# Mutational analysis of a minibinder against a type I restriction-modification protein

An arginine on a target loop marks this site, offering a positive charge near a largely hydrophobic helix face and a glycine-rich turn. The target is a protein, or possibly one domain of a protein, from a bacterial type I restriction-modification system.

Target sequence: MKPKAFLKQAASVLRRLDQILPPENREPDWQALAFRWQRYGNGGLLTALPRPHTFPLKRLSAIDAQMQRLVRNTEQFLDSRPANNALLTGSRGTGKSSLIKALLHEYAGRGLRLIEVDKHDLATLPALLALLEKRPEKFIVFCDDLSFEDGEDGYKALKTALDGGLSCRADNVLVYATSNRRHLMPEYMADNTAYTGERGEVHPKEAVEEKVSLSDRFGLWLSFYPFDQNDYLAAVANWLEAEGIVFDDTARQAALNWSLVRGNRSGRTAWQFVCDWAGRKPHERIAD

Starting minibinder, 84 residues: SRLSFFYEYVRLVRSGKLSSNETLDLAREFIRRYRRIVENIDDDNVSDSDFRLLSFFFFFFLRNFLQFFFGEEAAERLDEYVAQ

All structures here are predicted, and every outcome comes from computed scoring of their interfaces rather than from measurement.

In the starting design, binder helices 2 and 3 lie against the target helix bearing L7, A10 and L14, and the beginning of helix 2 meets the arginine, target R26. Each variant is compared with the template, the best design so far. Mutations always refer to the binder.

## 1. S20A and Y34F

The variant carrying S20A and Y34F scores level with the template, which is retained. In helix 2, alanine gives up the serine's hydrogen bonds to the backbone of target Y40, N42 and G43. Phenylalanine keeps the tyrosine's contacts with target A10 and L14 and adds A11. Neither hydroxyl appears essential, although opposing effects could cancel.

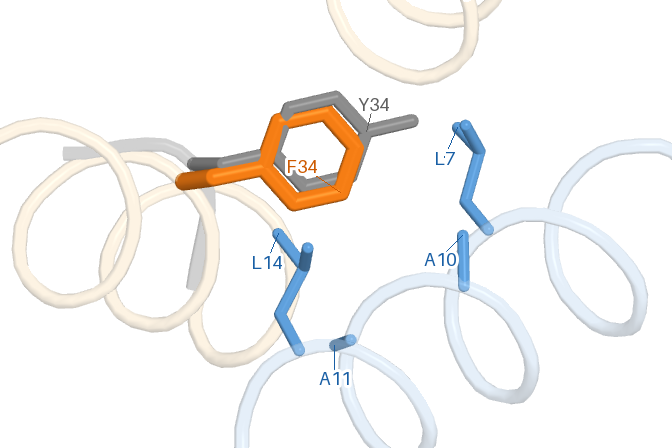
Y34F is shown with the old side chain in gray, the new one in orange, and target L7, A10, A11 and L14 in blue. The close-ups each come from a single predicted structure, whose polar contacts are dashed; the description keeps to bonds found in a majority of the models.

## 2. N21S and R28E

Together, N21S and R28E are computed to be unfavorable and are dropped. The shorter serine loses the asparagine's hydrogen bond to target R26. Glutamate forms a salt bridge with R26, but forfeits the arginine's hydrogen bond to the target P22 backbone and brings negative charge near target E24. The new charge pair apparently does not offset these costs.

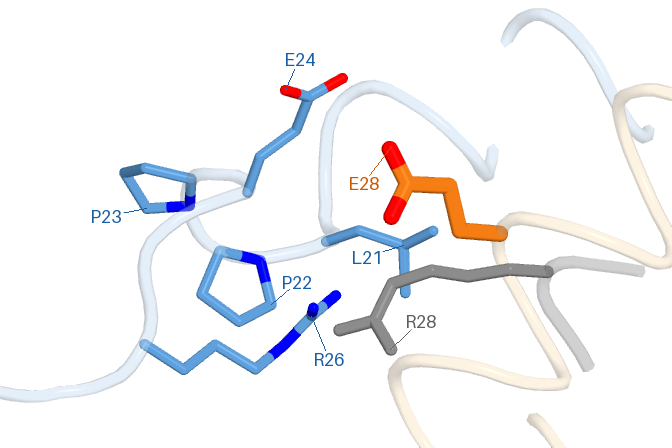
R28E is shown beside target P22, E24 and R26.

## 3. S20V and D42Q

With S20V and D42Q, the score is essentially unchanged, and the template stands. Valine trades the serine's hydrogen bonds for nonpolar contact with target Y40, G43 and L45, suggesting that this spot accepts either chemistry. Binder loop position 42 only grazes target K4, before and after.

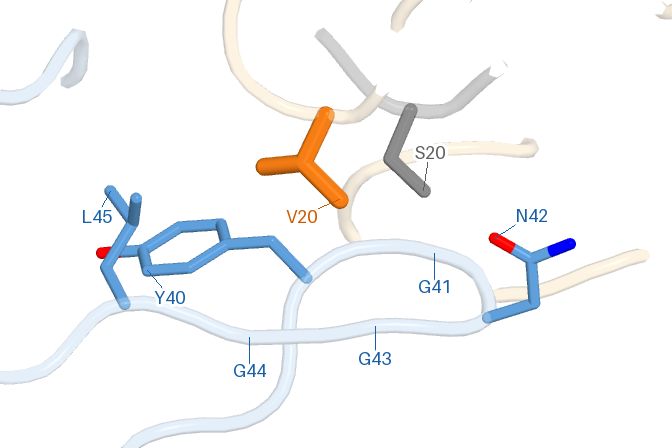
S20V is shown with the target segment from Y40 to L45.

## 4. I41V and S55V

The mutations I41V and S55V are neutral in silico and are not adopted. In the binder loop, V41 rests against target L7, whereas isoleucine contacts target K4 through packing and a backbone hydrogen bond. Binder D43 gains a hydrogen bond to the K4 backbone, and V55 in helix 3 meets target F6, so gains and losses may balance.

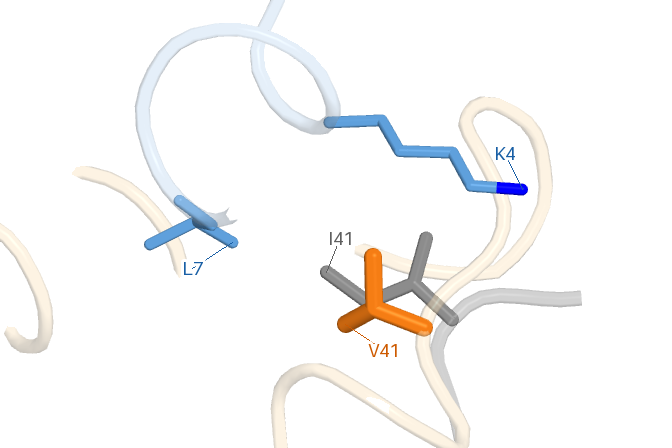
I41V is shown next to target K4 and L7.

## 5. R28E and L54R

The combination of R28E and L54R scores far below the template and is discarded. The binder cannot be placed reliably, so its new contacts are unknown. In the template, L54 of helix 3 lies against target L7, a nonpolar setting ill suited to a charge. R28E also occurs in the milder loss of variant 2, which casts suspicion on L54R without isolating it.

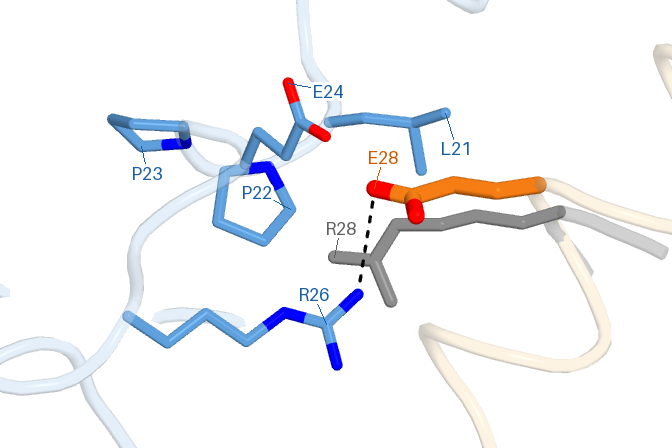
R28E is shown with target L21, P22, E24 and R26.

## 6. L24Y and F69M

A variant with L24Y and F69M outperforms the template in silico, and both mutations are carried forward. At helix 2 position 24, leucine contacts only target P22. Tyrosine also reaches target R26, Y40 and G43 and hydrogen-bonds to the backbone of Y40 and G44. In helix 3, methionine keeps the contact with target Y40 but loses I20 and L21. The tyrosine's long ring and polar tip offer the likelier explanation, though the mutations are not separated here.

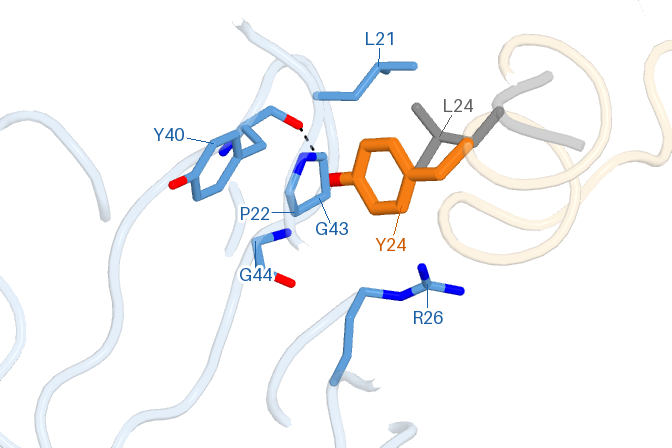
L24Y is shown among target P22, R26, Y40, G43 and G44.

## 7. F65L and M69L

Introducing F65L and M69L is computed to be strongly unfavorable, so neither is kept. L65 still touches target L17 and L21 but no longer I20, while L69 loses target Y40. Binder Y24 also loses its hydrogen bond to target G44. The leucines probably lack the reach to fill this end of the interface.

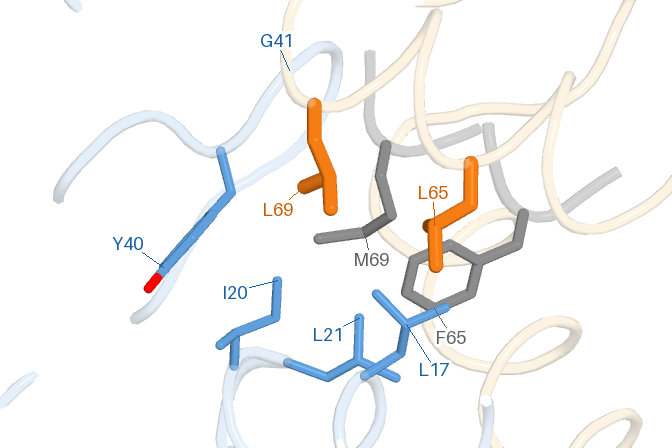
F65L and M69L are shown with target L17, I20, L21 and Y40.

## 8. Y24Q and D43W

The pair Y24Q and D43W underperforms by a wide margin in silico and is set aside. Glutamine touches target P22 and hydrogen-bonds to R26, but the links to target Y40, G43 and G44 disappear. In the binder loop, tryptophan exchanges a salt bridge with target K4 for broader packing across K4, L7 and K8. Either loss could contribute.

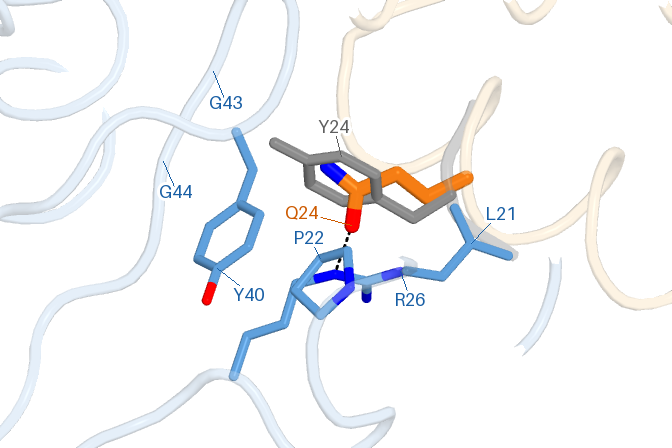
Y24Q is shown near target P22, R26, Y40 and G44.

## 9. D43Y and F51I

Combining D43Y with F51I makes little computed difference, leaving the template in place. Y43 lies against target K4 and L7 without the salt bridge. In helix 3, I51 keeps target P3 but loses F6 and L7, while binder S55 picks up F6. The salt bridge seems dispensable, which points toward Y24Q as the main liability in variant 8.

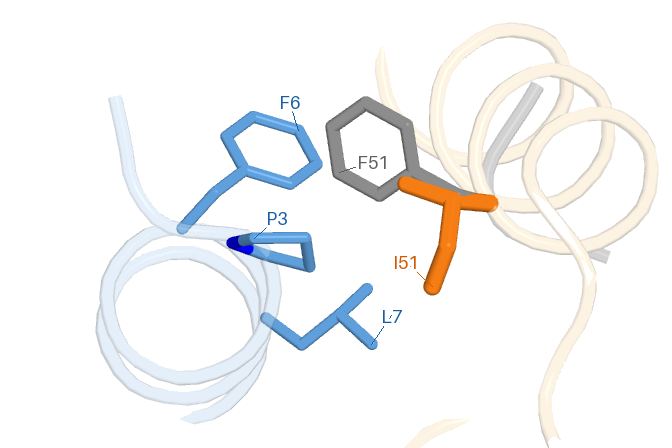
F51I is shown alongside target P3, F6 and L7.

## 10. I31V and L62F

With I31V and L62F, the design scores far below the template, which is retained. In helix 2, the smaller valine holds target L14 but loses D18. In helix 3, phenylalanine presses against target L17, which leucine only brushes. Binder Y24 loses its contacts with target R26 and G44, so redistributing bulk may disturb how the helices sit. Neither mutation can be singled out.

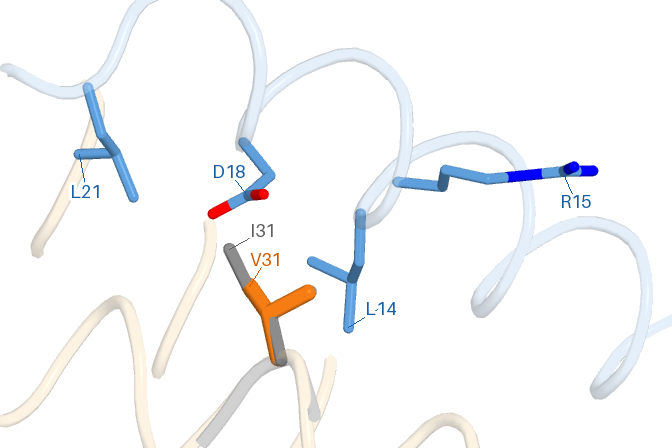
I31V is shown with target L14, R15, D18 and L21.

## 11. F58V and F70E

The helix 3 mutations F58V and F70E are computed to be highly unfavorable and are dropped. Valine retains target A10 and L14 but misses V13, and glutamate gives up the phenylalanine's contact with target I20. The bond from binder Y24 to target G44 is again absent. Poorer cover of the hydrophobic target helix is a plausible cause.

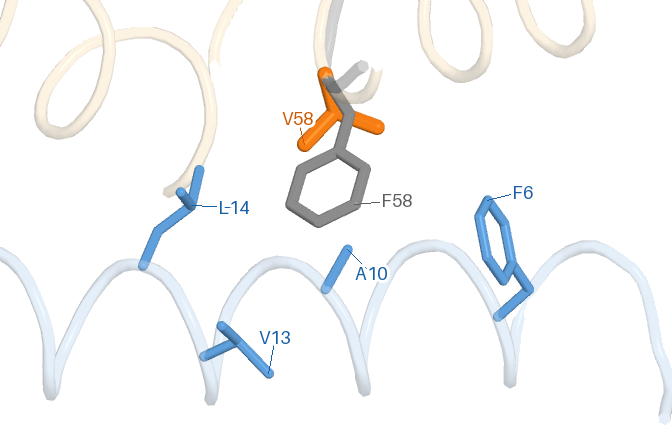
F58V is shown beside target F6, A10, V13 and L14.

## 12. S20P and Y34W

The variant carrying S20P and Y34W scores above the template and replaces it. Proline, often well tolerated at the beginning of a helix, settles against target G43, which serine only skims in the outgoing template. There Y34 contacts just target L14, whereas tryptophan spans L7, A10, A11 and L14 and hydrogen-bonds to the L7 backbone. Binder R32 also gains a salt bridge with target E24. Either mutation, or both, may be responsible.

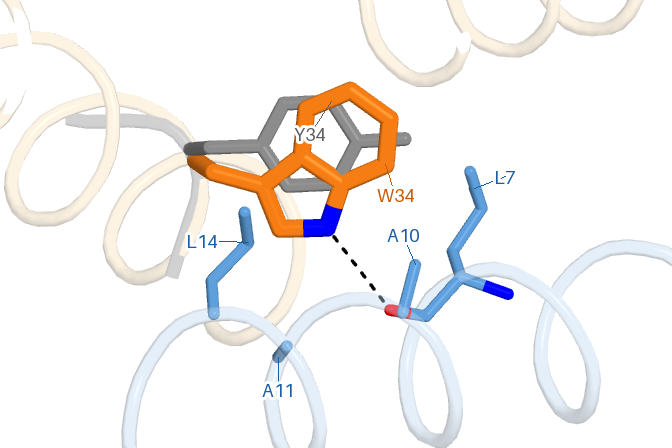
Y34W is shown against target L7, A10, A11 and L14.

## 13. W34F and F56Y

Together, W34F and F56Y score on a par with the template and are not adopted. Phenylalanine keeps target A10, A11 and L14 but loses the packing and hydrogen bond at L7. Binder R35 and V38 regain target A11, perhaps compensating. Binder position 56 makes no lasting target contact in either form. Tryptophan's extra hydrogen bond thus appears optional.

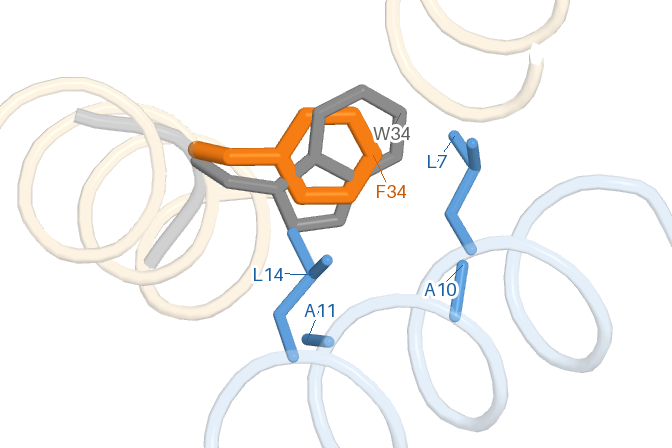
W34F is shown with target L7, A10, A11 and L14.

## 14. N21E and F68Y

A variant with N21E and F68Y sharply underperforms in silico and is discarded. Despite its complementary charge, glutamate loses the asparagine's hydrogen bonds and packing with target R26, and the salt bridge from binder D25 to R26 also goes. In helix 3, Y68 touches target G41 and N42 but lacks the earlier backbone hydrogen bond to N42. Disruption around R26 may explain the loss, although F68Y could contribute.

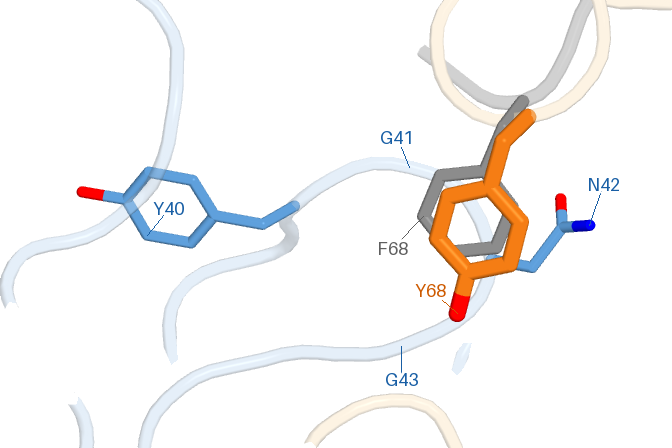
F68Y is shown next to target Y40, G41, N42 and G43.

## 15. A27Q and W34F

The pair A27Q and W34F is computed to be neutral, and the template stands. In helix 2, glutamine contacts target L21 just as alanine does. F34 again loses target L7 while binder R35 and V38 recover target A11, supporting the inference that different aromatic rings can serve here.

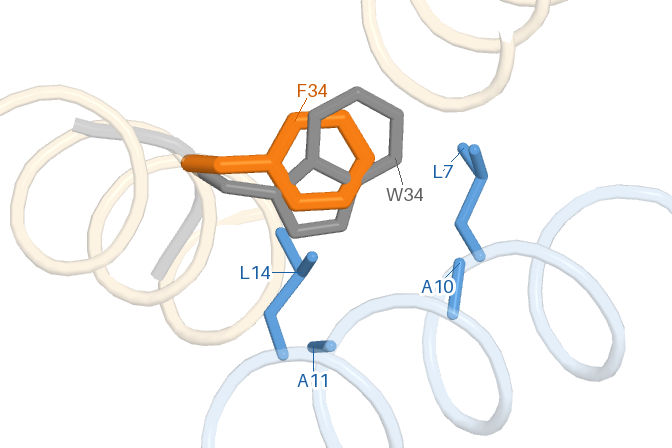
W34F is shown near target L7, A10, A11 and L14.

## 16. R2K and Y24L

With R2K and Y24L, the design scores far below the template, and neither mutation is kept. Leucine retains only target P22, losing the packing with R26 and Y40 and the hydrogen bonds to the Y40 and G44 backbone. R2K is a conservative loop change with no persistent target contact, so removal of the tyrosine very probably accounts for the drop.

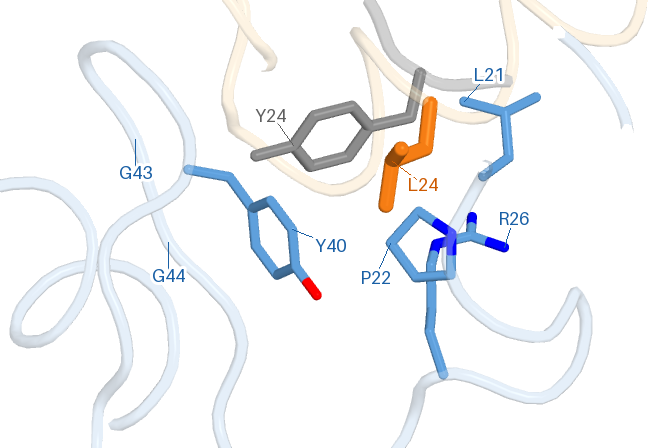
Y24L is shown among target P22, R26, Y40 and G44.

## 17. D42Q and F70Y

The mutations D42Q and F70Y leave the score about where it is and are not carried forward. Q42 loses a marginal contact with target K4, and Y70 only grazes target I20, against which phenylalanine rests. Close packing at binder position 70 seems unnecessary, suggesting that variant 11 suffers from F58V, the charge of E70, or both.

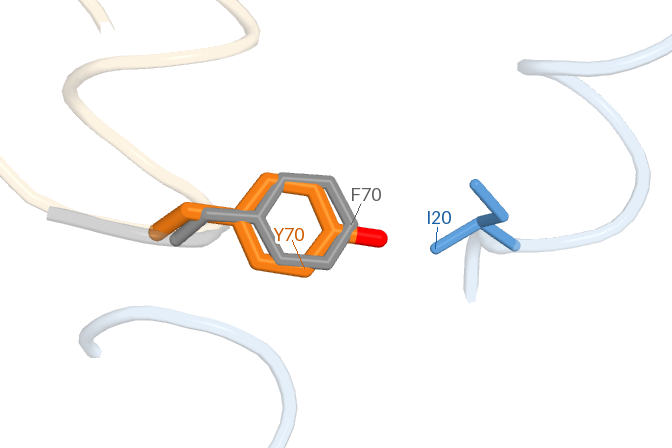
F70Y is shown beside target I20.

## The resulting design

The best design is variant 12, which carries S20P, L24Y, Y34W and F69M. It scores far above the starting design, and its interface is predicted with confidence.

Final sequence: SRLSFFYEYVRLVRSGKLSPNETYDLAREFIRRWRRIVENIDDDNVSDSDFRLLSFFFFFFLRNFLQFMFGEEAAERLDEYVAQ

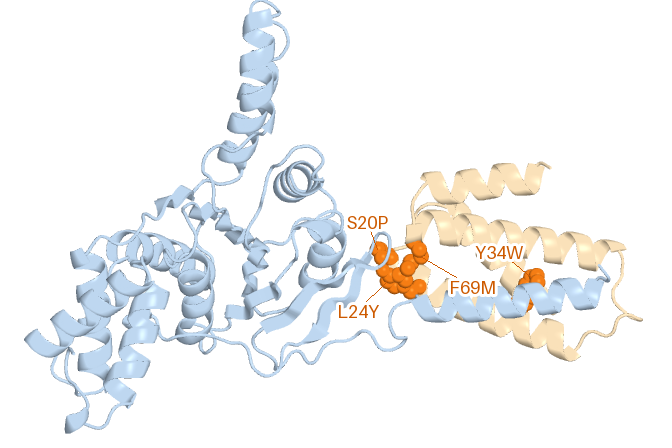
The final complex is shown with the target in pale blue, the binder in pale orange, and side chains that differ from the start as orange spheres.

## What this target wants from a binder

The predictions most clearly favor tyrosine at binder position 24, with its ring against target P22, R26 and Y40 and hydrogen bonds to the backbone of Y40 and G44. Nearby, they favor keeping binder N21 and D25 as polar partners for target R26, and binder R28 against target D18 and the P22 backbone.

Along the target helix, the predictions favor broad hydrophobic cover from binder I31, L54, F58 and F65, plus an aromatic ring at 34, though this evidence comes from paired mutations. Binder positions 20, 27, 41, 42, 43 and 51 appear more permissive.

The computed results argue against leucine or glutamine at binder position 24, smaller side chains at 31, 58 or 65, added bulk at 62, and charges at 54 or 70. They also discourage glutamate at 21 or 28, even with the positive charge of target R26 close by.